The target was Mediator of RNA polymerase II transcription subunit 11, from Saccharomycetaceae.

Target sequence: MLPEYVQERLESLNEIDLKLCSLLQETSQIVNSYSELKRGNSTVKPQFEEHLKEFYLNLDVATTNLRKEIQLLDENIGTRLLPINVNKKALGQDTDVLVEQISLLKDILNDKKED

Starting minibinder sequence: PSNGELLREEFREKGERAARIAKRIRREYGKMLRRTKDLDIKLVILELWKAATEAFIEIFEGMGMPDKVEEYRRLLEEIEEMIEEVKRRIRRQR

Structure prediction before any mutation:
């Protein structure tokens, strides 16, 4: 039983969601500061650059952290290597046969997911 | 229920929420572009929208939402075309 582990994963997913929700506010900050730059107010250049960095950093963090969460999900529930019964069909005699069997297993897993 | 079953259900729910957020963001960027006359500001809005759309495509791929992936890849192509059109208009004015 891992209630702390599950809670940490849920908090991580919620933080990703919050960063996505903030994109429009960050865009407004970027547009407002860029408009000031175009009007000749060069003193806002650091603010514009900071807002731009925040926008892209939040996107990068959201997607990077989501990739990590997907990897953790795959490792903990074995979605990539689910069917033990599929593995019993054939024994690879050489490397090419083994690679093909692994590929067929991956295809079966993807087919079940698509349905 | 296993930890995996709980997390899988939460992933599905977050994917649907992400789709609703992406739809709102698409609508709001469209409104910003229609209200903006300055071509340099339009280009900034389009580049930010492009980056957000790329991130949503990646998110929908990770959450197993292929219909949303296809939908937002089409949008990304439209945004890229708008970027090139705005760049052409800037060159003609300058």
């Amino acid at each position: 039983m891992l209630p702390e582990y599950v809670q940490e994963r849920l908090e991580s997913l919620n933080e990703i969601d919050l960063k996505l929700c903030s994109l429009l506010q960050e865009t407004s900050q970027i547009v407002n500061s860029y408009s000031e730059l175009k009007r000749g107010n060069s003193t806002v250049k650091p603010q514009f650059e900071e807002h731009l960095k925040e926008f892209y950093l939040n996107l990068d963090v959201a997607t990077t952290n989501l990739r990590k969460e997907i990897q953790l999900l795959d490792e903990n529930i074995g979605t990539r290597l689910l069917p033990i019964n599929v593995n019993k069909k054939a024994l690879g005699q050489d490397t090419d046969v083994l690679v093909e069997q692994i590929s067929l297993l991956k295809d079966i897993l993807n087919d079940k997911k698509e349905d | 229920p296993s930890n995996g079953e709980l997390l899988r259900e939460e992933f599905r729910e977050k994917g649907e929420r992400a789709a609703r957020i992406a739809k709102r963001i698409r609508r709001e960027y469209g409104k910003m572009l229609r209200r903006t006359k300055d071509l340099d500001i339009k280009l900034v809005i389009l580049e930010l929208w492009k980056a957000a759309t790329e991130a949503f495509i990646e998110i929908f791929e990770g959450m197993g939402m292929p219909d949303k992936v296809e939908e937002y890849r089409r949008l990304l192509e439209e945004i890229e075309e708008m970027i090139e059109e705005v760049k052409r208009r800037i060159r003609r004015q300058r």

All structures and binding changes described here were computational predictions, not experimental observations.

The first mutant was L7E/R17A/L48V/I59L. In the starting binder, which served as the reference, L7 touched target V6, R9, L10 and L73; R17 paired with target D17; L48 lay against target T27, I30, F55 and Y56; and I59 met target L20 and L66. Set against the reference, its predicted binding was far inferior. The pose shifted, E7 and A17 only grazed the target, V48 lost target I30 and Y56, and L59 lost target L20. Reduced hydrophobic burial probably contributed.

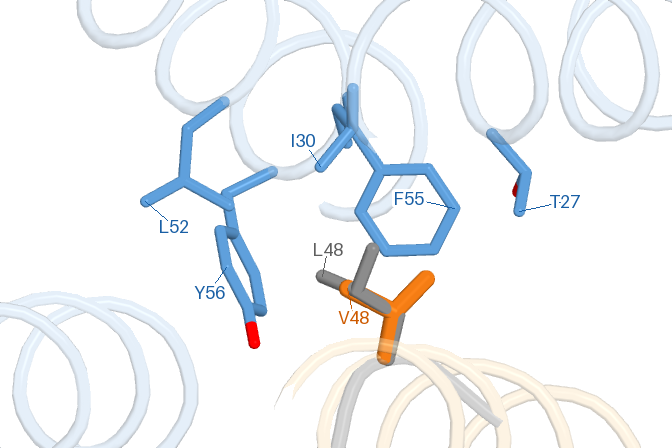
L48V beside target T27, I30, F55 and Y56, with the old side chain gray, the new one orange and target residues blue. Throughout, dashed lines are the polar contacts of just the one model drawn; only those that persist from model to model count as bonds in the text.

F11L/R17N/I25V/D40E altered binder F11, which touched target L13, L66, E69, I70 and L73; R17, paired with target D17; I25, against target L23 and L24; and D40, against target Y34 and K38. The predicted consequence for complex formation was a gain, and this mutant became the reference. L11 kept target L13, V25 kept target L24, N17 hydrogen-bonded to target D17, and E40 preserved a salt bridge to target K38. These sparser contacts did not explain the gain.

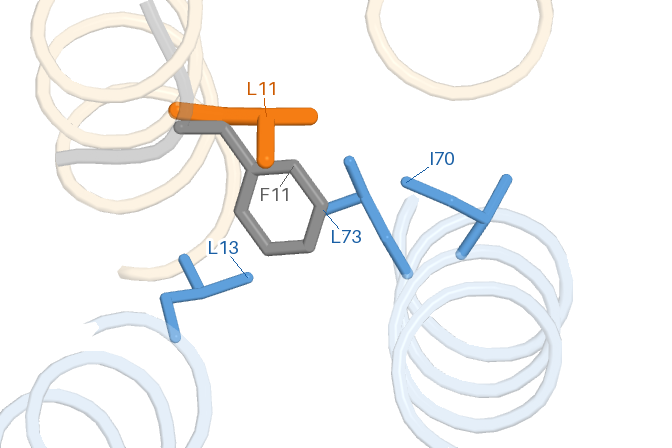
F11L beside target L13, I70 and L73.

Before R8W/K14Q/D38T, binder R8 grazed target I77, K14 touched target L13 and hydrogen-bonded to target N14, and D38 formed a salt bridge with target K38. Assessed against the target, the mutant showed a loss in computed affinity. W8 reached target L73, R80 and L82, but the hydrogen bond and salt bridge disappeared, which may have outweighed the added packing.

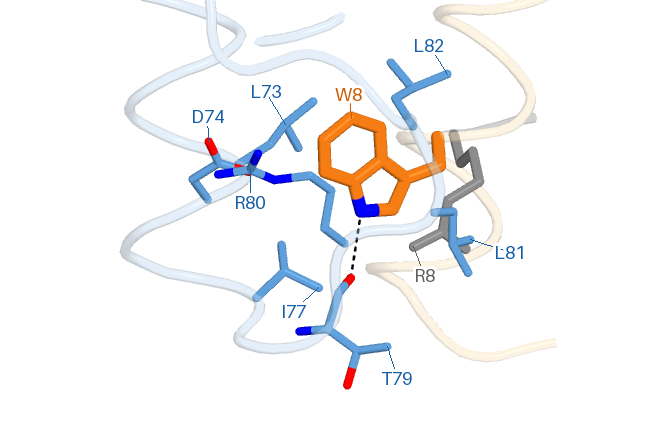
R8W near target L73, I77, R80 and L82.

R8E/E10Y/E58M replaced binder R8, near target I77; E10, against target L10; and E58, which touched target T63 and paired with target R67. The net result was poorer predicted binding. E8 met target I77, Y10 added target L2 and V6, and M58 traded the salt bridge for target L91. The contacts offered no clear cause.

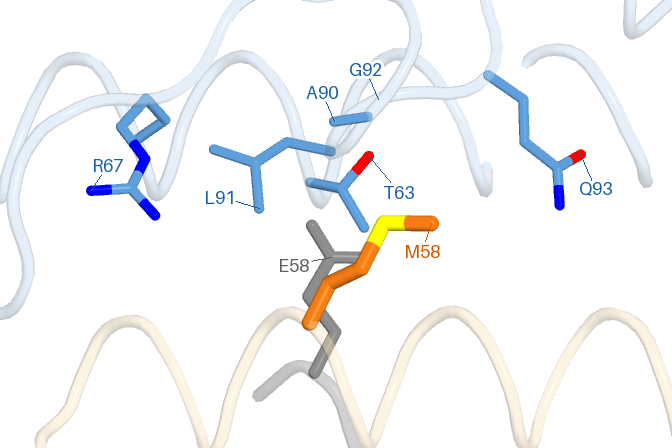
E58M near target T63, R67 and L91.

E10I/I41V/E58V changed the same two glutamates along with binder I41, which touched target Y34, S35 and K38. Modelled affinity improved, and the mutant became the reference. I10, V41 and V58 retained target L10, Y34 and T63, respectively, while binder L11, L43 and F56 gained target L73, I108 and L23. Isoleucine plausibly suited target L10 better than glutamate did, and the salt bridge to target R67 appeared dispensable, although no swap was isolated.

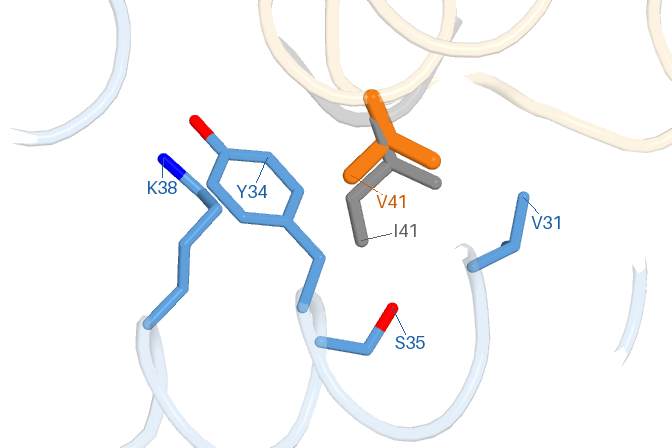
I41V beside target V31, Y34, S35 and K38.

M63Y replaced a methionine in the binder's second helix that rested against target L66. Taking on this swap was predicted to improve binding, and it was carried into the reference. Y63 kept that partner, while binder I21, V41 and I59 gained target D17, K38 and T63, respectively. The rigid ring may have fitted the leucine better and settled the helices against the target.

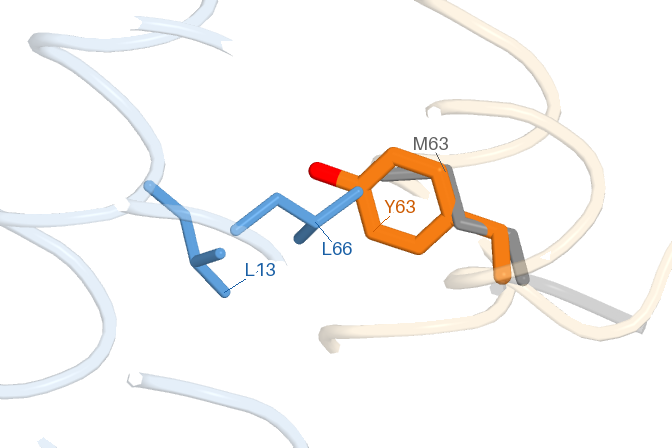
M63Y beside target L13 and L66.

R24K/V25L/E40D/G62N involved binder R24 and V25, both near target L24; E40, paired with target K38 and K112; and G62, which skimmed target L66, I70 and L82. Its predicted binding was indistinguishable from that of the reference, which was retained. L25 added target L23, N62 met target L66 and I70, K24 had no steady partner, and D40 exchanged target K112 for Y34. Small gains and losses may have cancelled.

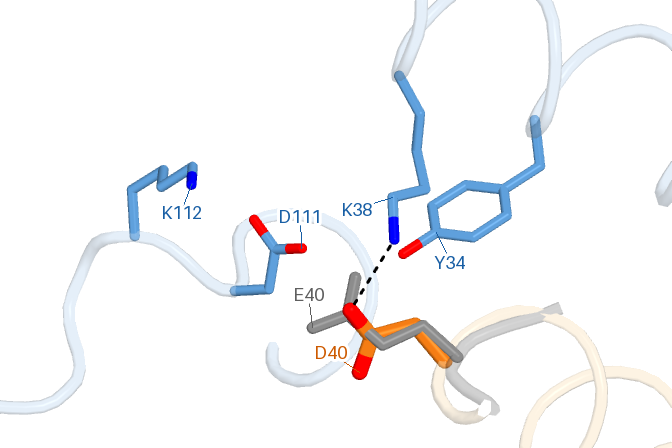
E40D among target Y34, K38, D111 and K112.

Before N3I/L7W/L43F/V44I, binder N3 touched target V6, L7 lay among target Y5, V6, R9, L73 and I77, L43 met target I108, and V44 met target Y34. The swaps made no appreciable difference to modelled complex formation. I3 moved to target Q101, I102 and L105, W7 kept most of the leucine's partners, F43 disengaged, and I44 held its contact. Position 7 thus seemed to accommodate a larger hydrophobic group.

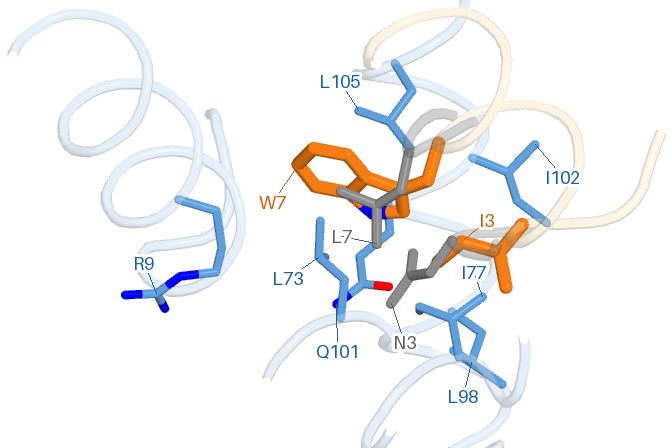
L7W and N3I near target R9, L73, I77, Q101, I102 and L105.

E47V removed a binder charge lying against target L105. Evaluated against the target, the mutant showed essentially no change in predicted affinity. V47 touched both target L104 and L105, suggesting that extra nonpolar contact here was worth little.

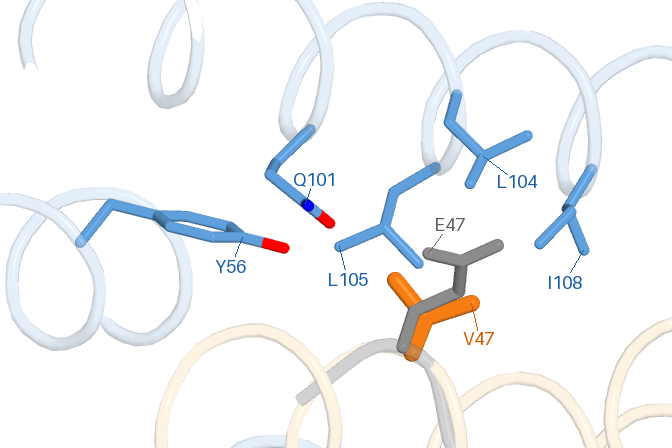
E47V near target Q101, L104, L105 and I108.

V41I/V58E/R94Q altered binder V41, against target Y34 and K38; V58, against target T63 and R67; and the terminal R94, paired with target D115. On balance, computed binding was unaffected. I41 regained target S35, E58 kept only target T63, and Q94 lost the salt bridge. Reverting positions 41 and 58 at no evident cost hinted, without proof, that E10I had mattered in the earlier gain.

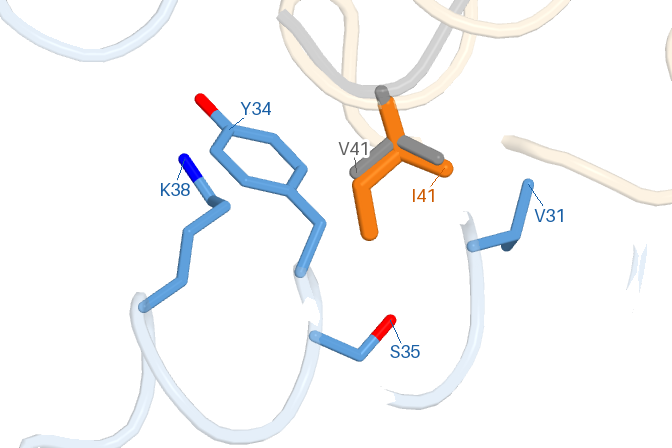
V41I beside target V31, Y34, S35 and K38.

I10A/E40A/L48F/Y63H replaced binder I10, against target L10; E40, paired with target K38 and K112; L48, in the pocket of target T27, I30, F55 and Y56; and Y63, against target L66. Predicted affinity was greatly reduced. Both alanines made only faint contact, H63 kept its partner, and F48 left target T27 while reaching target L52 and L105. Lost packing, lost salt bridges and an oversized ring could each have contributed.

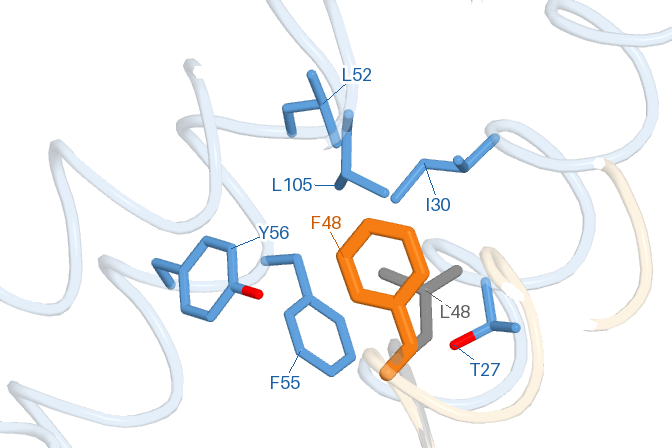
L48F among target T27, I30, L52, F55, Y56 and L105.

N3E changed a residue near the binder's amino terminus that touched target V6. Adopting it was expected to leave binding about the same. E3 kept that contact and added target P3, consistent with a tolerant position at the edge of the interface.

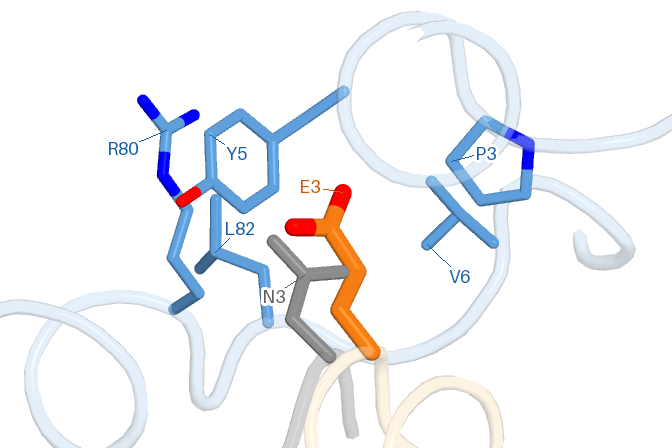
N3E near target P3, Y5, V6 and R80.

Before L11A/N17R/V25A/V58D, binder L11 touched target I70, L73 and L81, N17 hydrogen-bonded to target D17, V25 met target L24, and V58 met target T63 and R67. Compared with the reference, the mutant was predicted to bind about equally well. The alanines nearly lost contact, whereas R17 and D58 formed salt bridges with target D17 and K89, respectively. These charge pairs may have offset the lost packing.

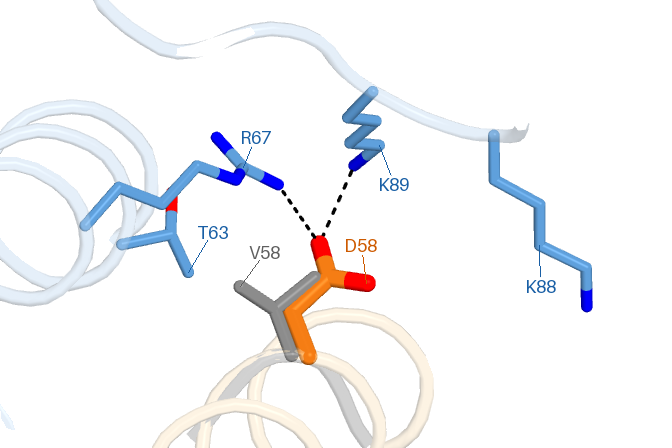
V58D near target T63, R67, K88 and K89.

L7D/R8H/L48K altered binder L7, in the patch around target V6, L73 and I77; R8, against target T79; and L48, in the pocket lined by target F55 and Y56. The computed consequence was a large loss in complex formation. The pose shifted, D7 retained only target L73 and I77, H8 disengaged, and binder N3 and L6 lost contacts near the target's amino terminus. K48 stayed in the pocket and hydrogen-bonded to target Y56, but placing charges in two largely nonpolar sites was probably costly.

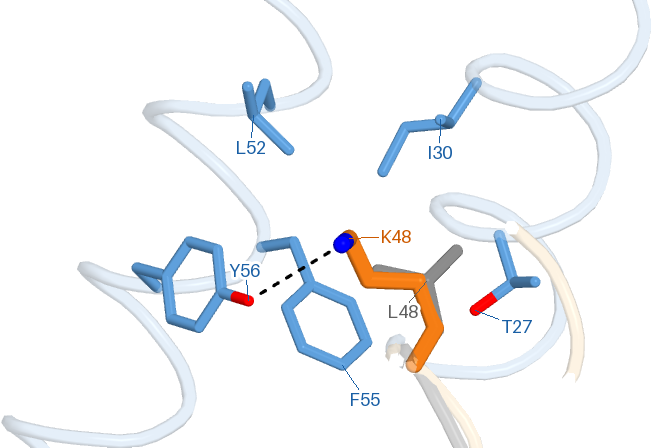
L48K among target T27, I30, L52, F55 and Y56.

V44Y/F56E/I59V/R94K replaced binder V44, against target Y34; F56, against target L20 and L23; I59, against target L20, T63 and L66; and R94, paired with target D115. The mutant showed a large loss in modelled affinity. Y44 added target F48, L105 and I108, but E56 had no stable partner, V59 lost target T63, and K94 lost the salt bridge. Putting an acid where a ring had covered two leucines was a plausible cause, though not tested alone.

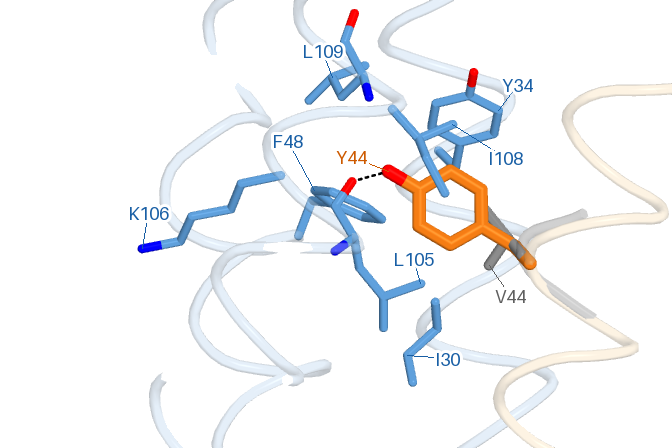
V44Y among target Y34, F48, L105 and I108.

Before G4Y/K14I/Y63M, binder G4 skimmed target I77, K14 touched target L13 and made polar bonds to target N14 and D17, and Y63 met target L66. The overall result was much poorer predicted binding. Y4 reached target I77 and L81, I14 kept only target L13, M63 moved to target I70, and binder L6 lost target L2, P3 and V6. Losing the lysine's bonds and undoing the favorable M63Y swap probably both contributed.

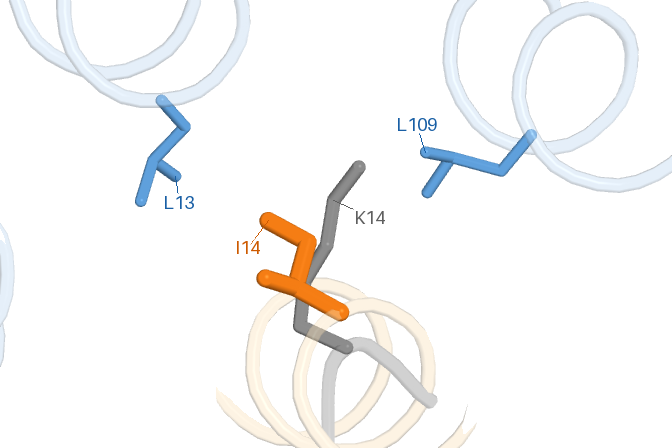
K14I near target L13 and L109.

R8L/D38N/E40D/R94L changed binder R8, against target T79; D38, paired with target K38; E40, paired with target K38 and K112; and R94, paired with target D115. Predicted affinity was essentially unchanged. L8, N38 and L94 made little or no contact, while D40 touched target Y34 and kept the bridge to target K38. One acidic partner for that lysine may have sufficed.

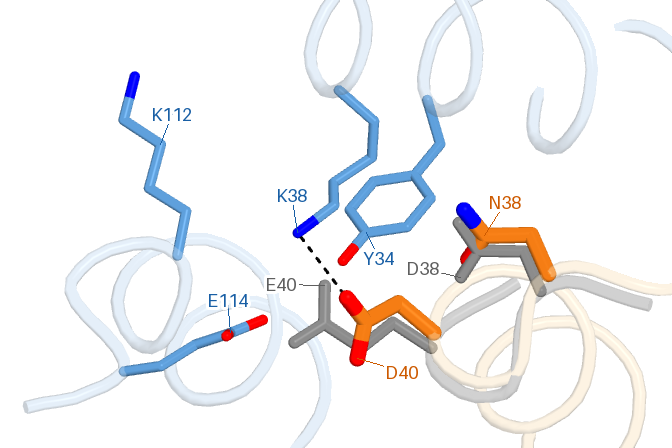
E40D and D38N near target Y34, K38, K112 and E114.

The best design overall was the reference established by M63Y. It carried E10I/F11L/R17N/I25V/D40E/I41V/E58V/M63Y and was predicted to bind far better than the starting binder.

Final sequence: PSNGELLREILREKGENAARIAKRVRREYGKMLRRTKDLEVKLVILELWKAATEAFIVIFEGYGMPDKVEEYRRLLEEIEEMIEEVKRRIRRQR

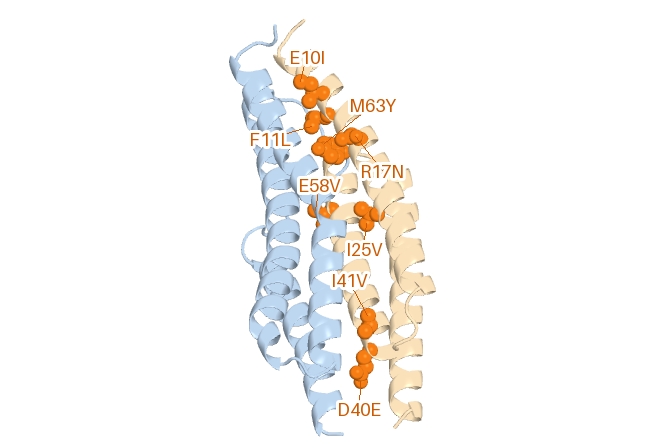
The final complex, with the target pale blue, the binder pale orange and side chains that differ from the start shown as orange spheres.

Taken together, the predictions favored two binder helices presenting a long hydrophobic face. Its apparent anchors were a large nonpolar residue at position 7, against target V6, L73 and I77; leucine at 48, among target T27, I30, F55 and Y56; and F56 and I59, over target L20, L23 and L66. Tyrosine at 63, against target L66, gave the only gain traced to a single swap, and isoleucine at 10 may also have helped. Among polar residues, the predictions favored lysine at 14, facing target N14 and D17, and an acid at 40, facing target K38.

Binder positions 3, 11, 17, 25, 41, 47, 58 and 94 tolerated some variation, and added contacts alone did not ensure better predicted binding. The swaps to avoid, each inferred from mutants with several changes, were acids at 7 or 56, smaller, aromatic or charged replacements for binder L48, and removal of the lysine at 14.